# Varying a minibinder against olive threonine--tRNA ligase

The target is threonine--tRNA ligase from Olea europaea subsp. europaea, possibly a single domain of it.

Target sequence: MIHRAILGSLERFFGVLIEHYTGDFPLWLSPIQARILPVTDTQLEFCNEVNRRLKGHGIRSEVCSGERLPKLIRTSEKLKIPLMAVVGPKEVETQTVTVRSRFGGELGCMDIDDFISKMKHAIENGTFF

Starting binder: DSDALMIRIARKLLKNGPPRSFRKKIYKSLAEIRDEEGRKEVKEVFEEAGDYEVIKEVLEELQ

Backbone model:
């Protein structure tokens, strides 16, 4: 049976991309560009607000919870998610996120608008964050 | 439109200077586009890339 013989050109092109990147996509091409990770469930409402703001700017993001933070981080690293925005009590209080990047490492604390601006710039230019 | 999407992604990938073997695969994918408008745009992409030796190889391999 020759399943690949019936694939369209776009599907074959995506196969080329998957083969080349092996799941480690650049930011602009990643299916999920950022995960927002609460330290505890008490930060979930703020995480949902951050997620909504990111999506409002065309950024592909999701909130991940229901596990302890170290596991959420490890799982996200295994899935090769480009960016993690960690949200604890301090972040809610200061209206910030603490950012981890697959490319730039631990980038520290920044406000939500700064995070969005840096992401949009990197996505538009096909660069690292 | 799937052809437009392919061309848009390919153009951005090529701008970033990918390795030769990946460039060849990108050109082969673009060369599969058959509709007249898409082929016109692919020709523009090939001219913009300026990667004439590699593109020539690809087109000869597809004969």
């Amino acid at each position: 049976m020759i399943h690949r013989a019936i694939l369209g050109s776009l599907e074959r092109f995506f196969g080329v991309l998957i083969e080349h990147y092996t799941g480690d996509f650049p930011l602009w091409l990643s299916p999920i560009q950022a995960r927002i990770l609460p330290v505890t469930d008490t930060q979930l409402e703020f995480c949902n607000e951050v997620n909504r703001r990111l999506k409002g700017h065309g950024i592909r993001s999701e909130v991940c919870s229901g596990e302890r933070l170290p596991k959420l981080i490890r799982t996200s690293e295994k899935l090769k998610i480009p960016l993690m925005a960690v949200v604890g009590p301090k972040e809610v209080e200061t209206q910030t996120v603490t950012v981890r990047s697959r490319f730039g490492g631990e980038l520290g604390c920044m406000d939500i608008d700064d995070f969005i601006s840096k992401m949009k710039h990197a996505i538009e230019n096909g660069t690292f964050f | 439109d799937s052809d437009a999407l392919m061309i848009r992604i390919a153009r951005k990938l090529l701008k970033n200077g990918p390795p030769r073997s990946f460039r060849k695969k990108i050109y082969k994918s673009l060369a599969e586009i058959r509709d007249e408008e898409g082929r016109k745009e692919v020709k523009e992409v090939f001219e913009e890339a300026g990667d004439y030796e590699v593109i020539k190889e690809v087109l000869e391999e597809l004969q």

Every structure and outcome here is a computed prediction, and none is a measurement of binding.

## 1. L13M+N16Q+E32F

In the binder's first helix, L13 rests against target Y21 and W28, while N16 grazes target W28 and G126. In its second helix, E32 forms a salt bridge with target R12. Computed binding falls sharply, and the mutant cannot be placed reliably. Losing a charge pair or loosening the fit at the aromatic rings could each contribute.

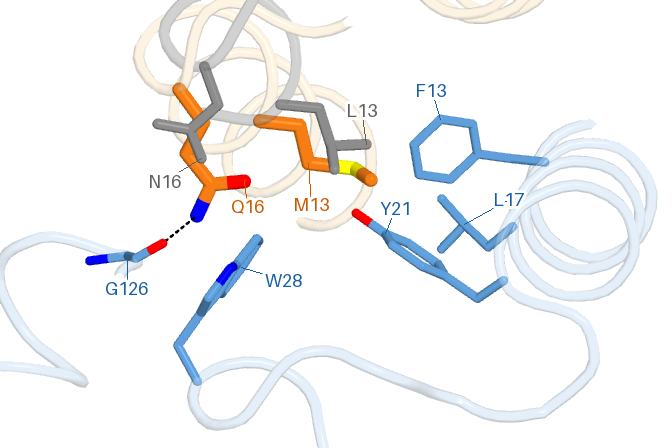
L13M and N16Q near target Y21, W28 and G126, with old side chains gray, new ones orange and target residues blue. Each close-up shows one of several predicted models, with close polar atoms joined by dashes; the text goes by what most predictions agree on, which may be fewer bonds.

## 2. K25H

Binder K25, in the second helix, touches target V16 and pairs with target E19. The substitution is expected to hurt badly. Histidine, shorter and mostly uncharged, keeps the V16 contact but loses the salt bridge, while binder P19 meets target H20. The lost pair may matter, though it hardly explains so large a drop.

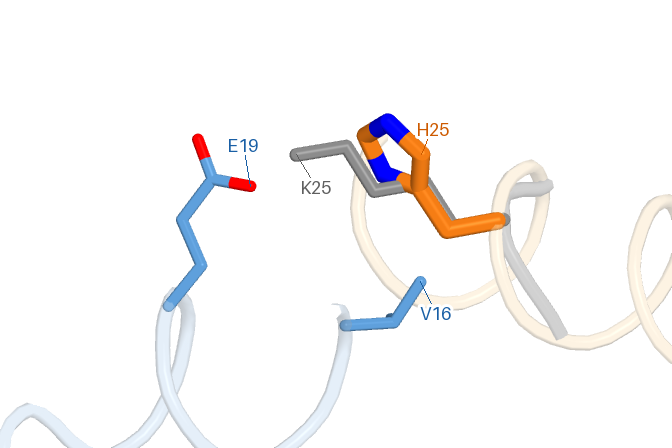
K25H beside target V16 and E19.

## 3. F22L+S29L+Q63A

Binder F22 lies against target V16, L17, H20 and Y21, binder S29 touches target F13, and the terminal Q63 has no lasting contact. This mutant is a poorer predicted binder. L29 reaches target R12, F13 and V16, but L22 retains only H20, and the salt bridge to target E19 disappears. Giving up the broad aromatic ring may outweigh the added packing.

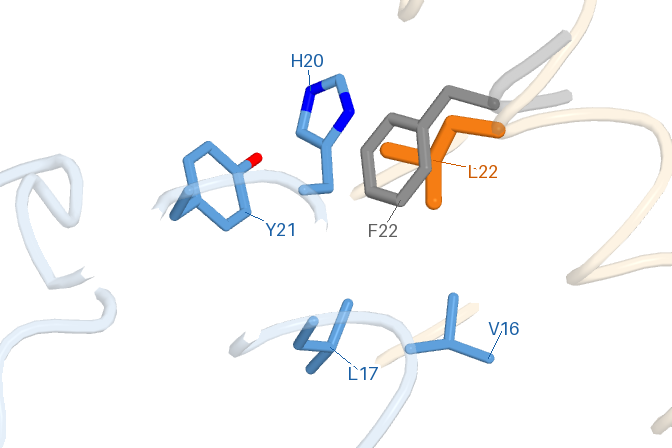
F22L with target V16, L17, H20 and Y21.

## 4. L5M+M6Q+S29W

Binder L5 brushes target L10 and F14, M6 sits against target S9, L10 and F13, and S29 also meets F13. The combination is predicted to be severely damaging, leaving no trustworthy binding geometry. A polar glutamine on a greasy surface and a bulky tryptophan in serine's place are both plausible causes.

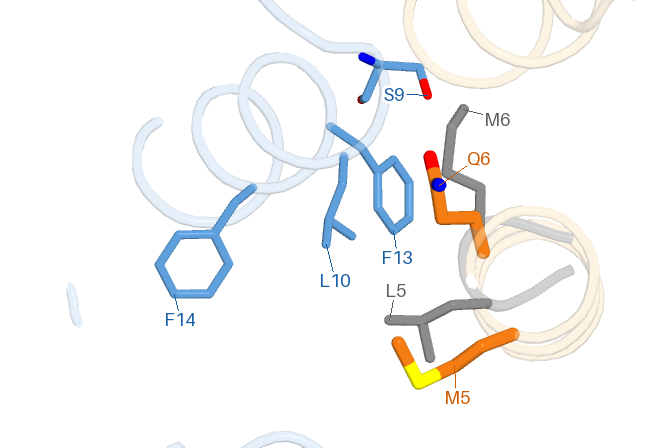
M6Q and L5M near target S9, L10, F13 and F14.

## 5. A10V+K12Y+F22M

Binder A10 just reaches target F13, and F22 covers its patch around target H20. Binder K12 lies along target W28 and hydrogen-bonds to the backbone of target I123. Computed binding drops steeply, and the mutant's position is uncertain. Both the lysine's amine and the phenylalanine's ring are gone, so the blame cannot be assigned here.

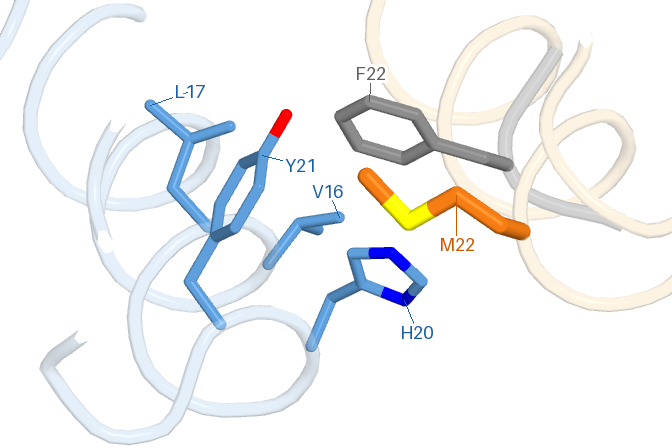
F22M beside target V16, L17, H20 and Y21.

## 6. N16F

Binder N16, at the end of the first helix, makes only glancing contact with target W28 and G126. Phenylalanine is expected to help, and this mutant replaces the starting design as the current lead. F16 settles against target W28, N125 and G126. Its large nonpolar ring probably covers surface that the small amide left exposed.

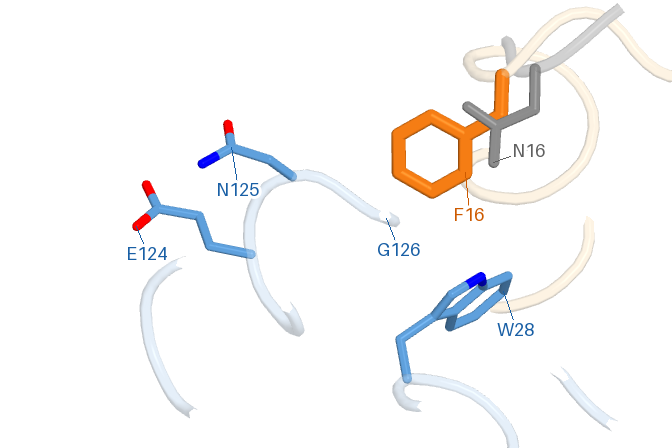
N16F with target W28, E124, N125 and G126.

## 7. F16N+G17E+A31G

Binder F16 now touches target W28, N125 and G126, whereas G17 in the loop and A31 in the second helix have no steady partners. Computed binding goes down. None of the three new residues holds a contact, although binder I9 gains target F14. Undoing the previous gain is the simplest explanation, and glycine may also weaken the helix.

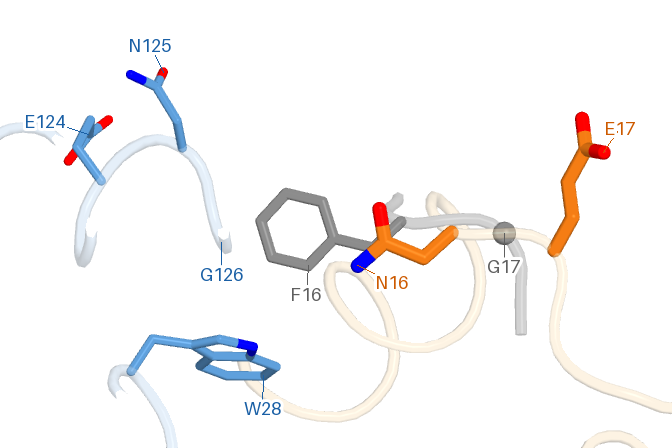
F16N and G17E near target W28, E124, N125 and G126.

## 8. G17D

Binder G17, in the loop between the helices, has no persistent target contact. Aspartate is predicted to be tolerated, with little change, and is not carried forward. It finds no partner either, which probably explains the indifference.

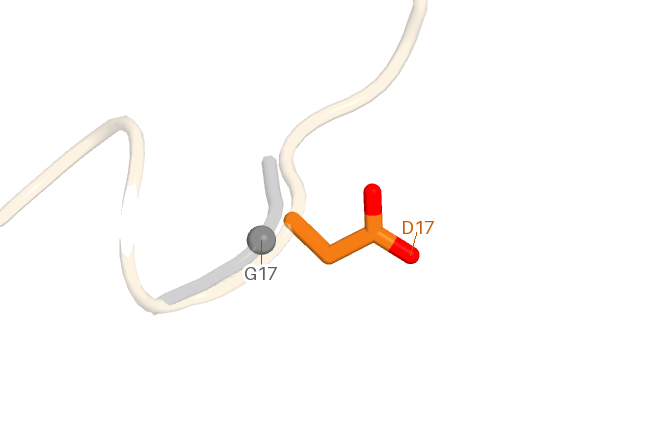
G17D, with no target residue close enough to draw.

## 9. P19N

In the same loop, binder P19 also lacks a steady contact. Computed binding stays about level, so the current lead is unchanged. Asparagine does not engage the target, and the loop apparently manages without proline's rigidity.

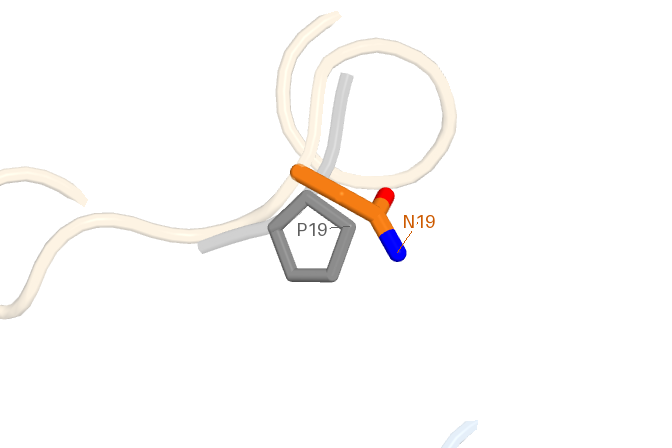
P19N, with no target residue near enough to show.

## 10. M6K+K12R+F16V

Binder M6 touches target S9, L10 and F13, K12 meets target W28 and I123, and F16 adjoins W28 too. The mutant is a far poorer predicted binder, with no dependable placement. It brings a charge to a largely nonpolar patch, enlarges the lysine's tip and removes a useful ring, and any of these might be costly.

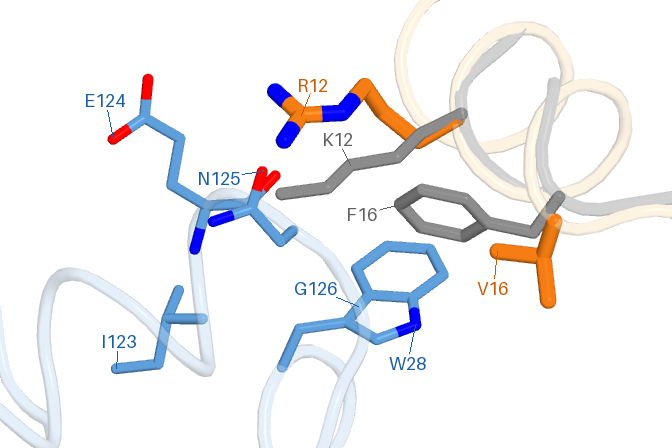
F16V and K12R laid onto the earlier design's pose, near target W28 and I123 to G126.

## 11. I9L+K12L+E32R

Binder I9 contacts target F13 and W28, K12 bonds to the backbone of target I123, and E32 pairs with target R12. These substitutions are expected to hurt greatly, and no convincing complex emerges. Leucine's side chain cannot replace lysine's hydrogen bond, and arginine would face a like charge, though neither effect is isolated.

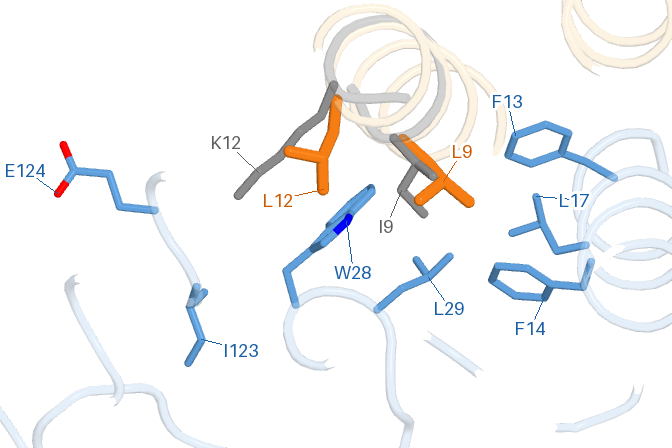
I9L and K12L laid onto the earlier design's pose, near target F13, L17, W28 and I123.

## 12. I9V+A10R+L13I

Along the binder's first helix, I9 meets target F13 and W28, A10 skims F13, and L13 leans on W28. Computed binding plunges, and the docking becomes unreliable. A long, charged arginine may not fit where alanine sat, while the other two substitutions reshape the nonpolar face.

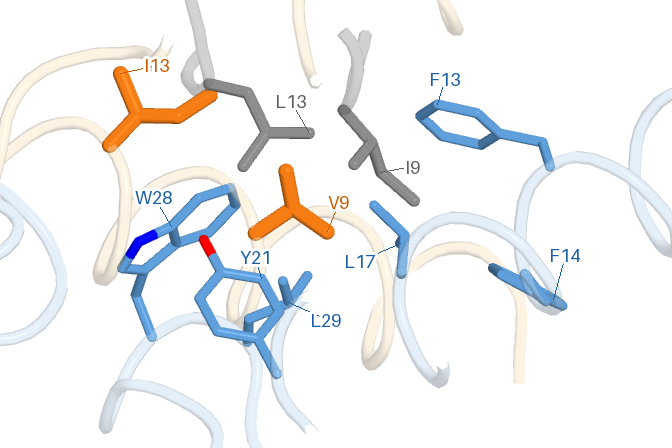
I9V and L13I laid onto the earlier design's pose, near target F13, L17, Y21 and W28.

## 13. F22L+K25R+E32R

In the current lead, binder F22 contacts target L17, H20 and Y21, K25 touches only target V16, and E32 pairs with target R12. The set is predicted to be damaging. R25 forms a salt bridge with target E19, but R32 sits near the like-charged R12, and L22 keeps only H20. The new charge pair seems unable to offset the losses.

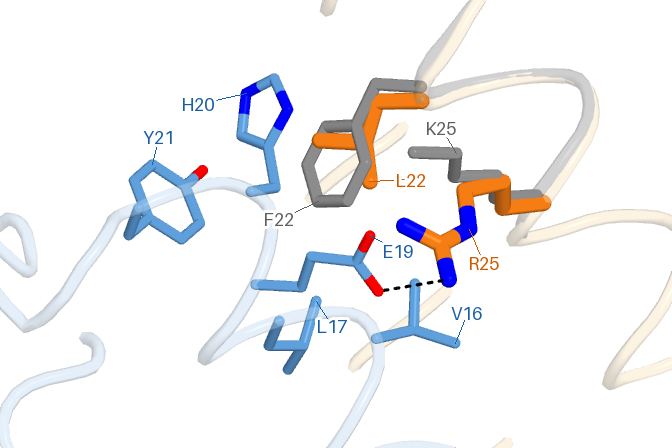
F22L and K25R with target V16, L17, E19, H20 and Y21.

## 14. F22L

Here only binder F22 changes, from its seat against target L17, H20 and Y21. Computed binding goes down. Leucine again touches H20 alone, and new contacts from binder I9 to target F14 and binder L13 to target L17 do not compensate. The ring's breadth appears important, and its loss could account for much of the decline in mutants 3 and 13.

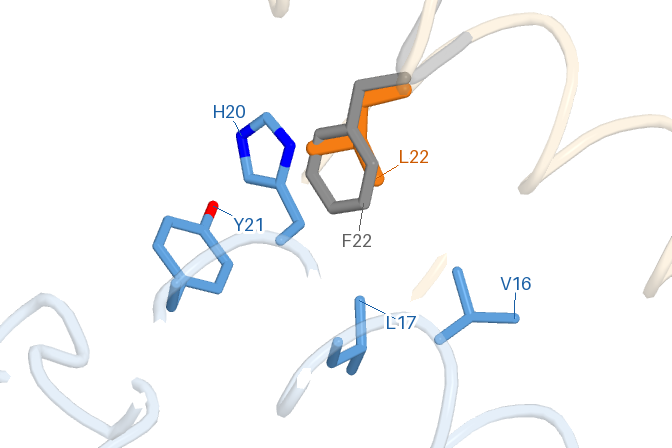
F22L alone, beside target V16, L17, H20 and Y21.

## 15. K12Y

Binder K12 runs along target W28 and donates a hydrogen bond to the backbone of target I123. Tyrosine is predicted to be highly damaging, leaving the binder without a well-defined position. A slender, flexible, positive side chain probably suits this spot better than a rigid ring. This substitution alone could explain the result for mutant 5.

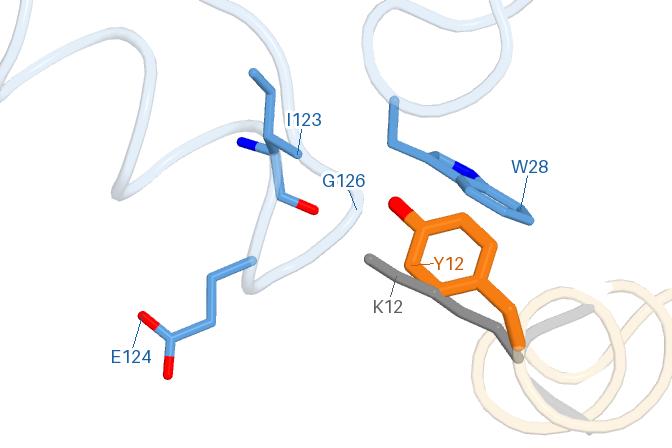
K12Y laid onto the earlier design's pose, near target W28, I123, E124 and G126.

## 16. L5I+G17D+P19N

Binder L5 rests on target L10, while loop residues G17 and P19 have no steady contacts. This mutant is a better predicted binder and becomes the current lead. D17 hydrogen-bonds to target H20 and Y21, N19 lies against H20, and I5 only grazes L10. Binder I9 also gains target F14, and binder A10 and L13 gain target F13.

Neither loop substitution helped alone, so together they may let the loop settle against the target. However, L5I is never tested separately and could share the credit.

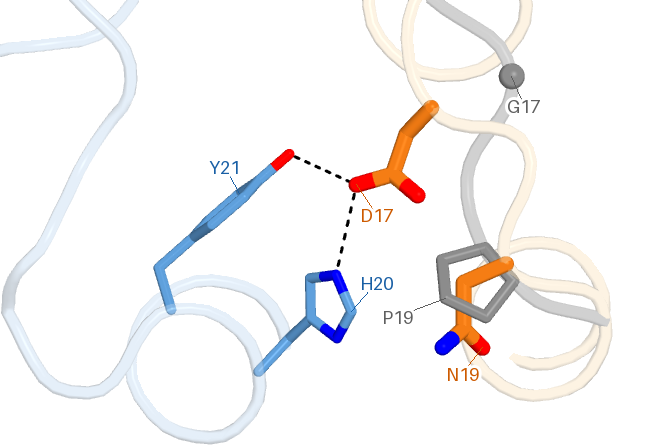
G17D and P19N near target H20 and Y21, with the old binder laid onto the new pose.

## 17. A10L+D17E+E32P

Binder A10 contacts target F13, D17 bonds to target H20 and Y21, and E32 pairs with target R12. Computed binding falls a long way. The binder shifts: L10 still touches F13, but E17 bonds only to Y21, P32 has no partner, and binder I9, L13 and F22 each lose a contact. Proline may disrupt the helix, and the longer side chains may push the binder out of place.

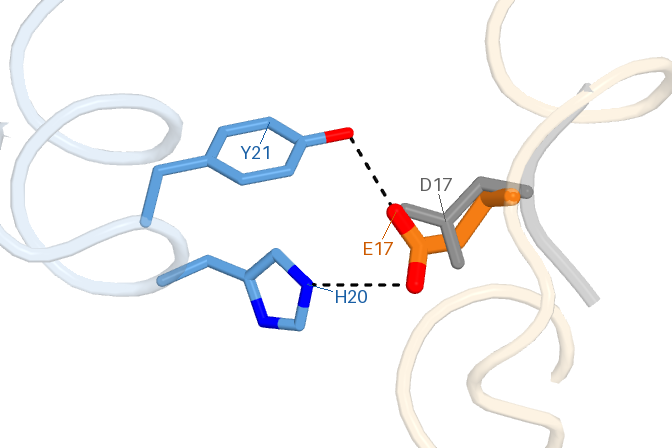
D17E beside target H20 and Y21.

## The resulting design

Mutant 16 is the best overall, carrying L5I+N16F+G17D+P19N. It is a much better predicted binder than the starting design, with a confidently modelled interface.

Final binder: DSDAIMIRIARKLLKFDPNRSFRKKIYKSLAEIRDEEGRKEVKEVFEEAGDYEVIKEVLEELQ

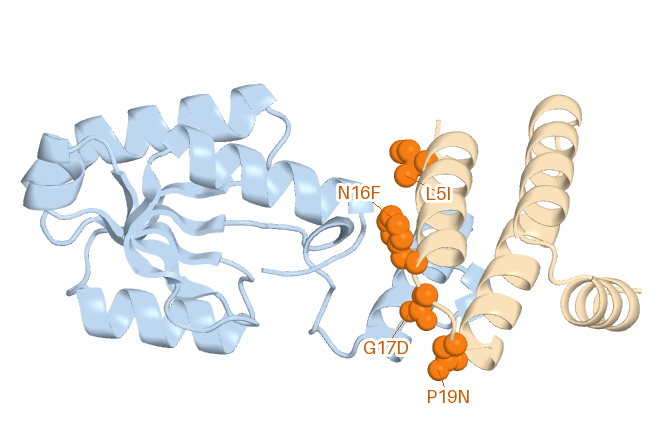
The final complex, with the target pale blue, the binder pale orange and side chains that differ from the start as orange spheres.

## What this target wants

The predictions favor a nonpolar face over a largely aromatic site. Binder M6, I9, A10, L13 and I26, along with the small S29, gather around target F13, and L13 extends to target L17, Y21 and W28. Single substitutions support phenylalanine at two binder positions: 16, against target W28, N125 and G126, and 22, across target V16, L17, H20 and Y21. They also favor lysine over tyrosine at binder position 12, beside target W28, and over histidine at 25, beside target V16, even though neither lysine's original polar bond appears in the final model.

Polar contacts complete the interface. Binder D17 and N19 engage target H20, with D17 also bonding to Y21, but they help only in a combination that includes I5. Binder E32 pairs with target R12, and every mutant replacing it fares worse, although always with other substitutions present.

The predictions argue most directly against shrinking the binder's rings at 16 and 22 or making those lysine replacements. More tentatively, avoid polar or charged residues at binder position 6, larger ones at 10 and 29, and a positive charge or proline at 32.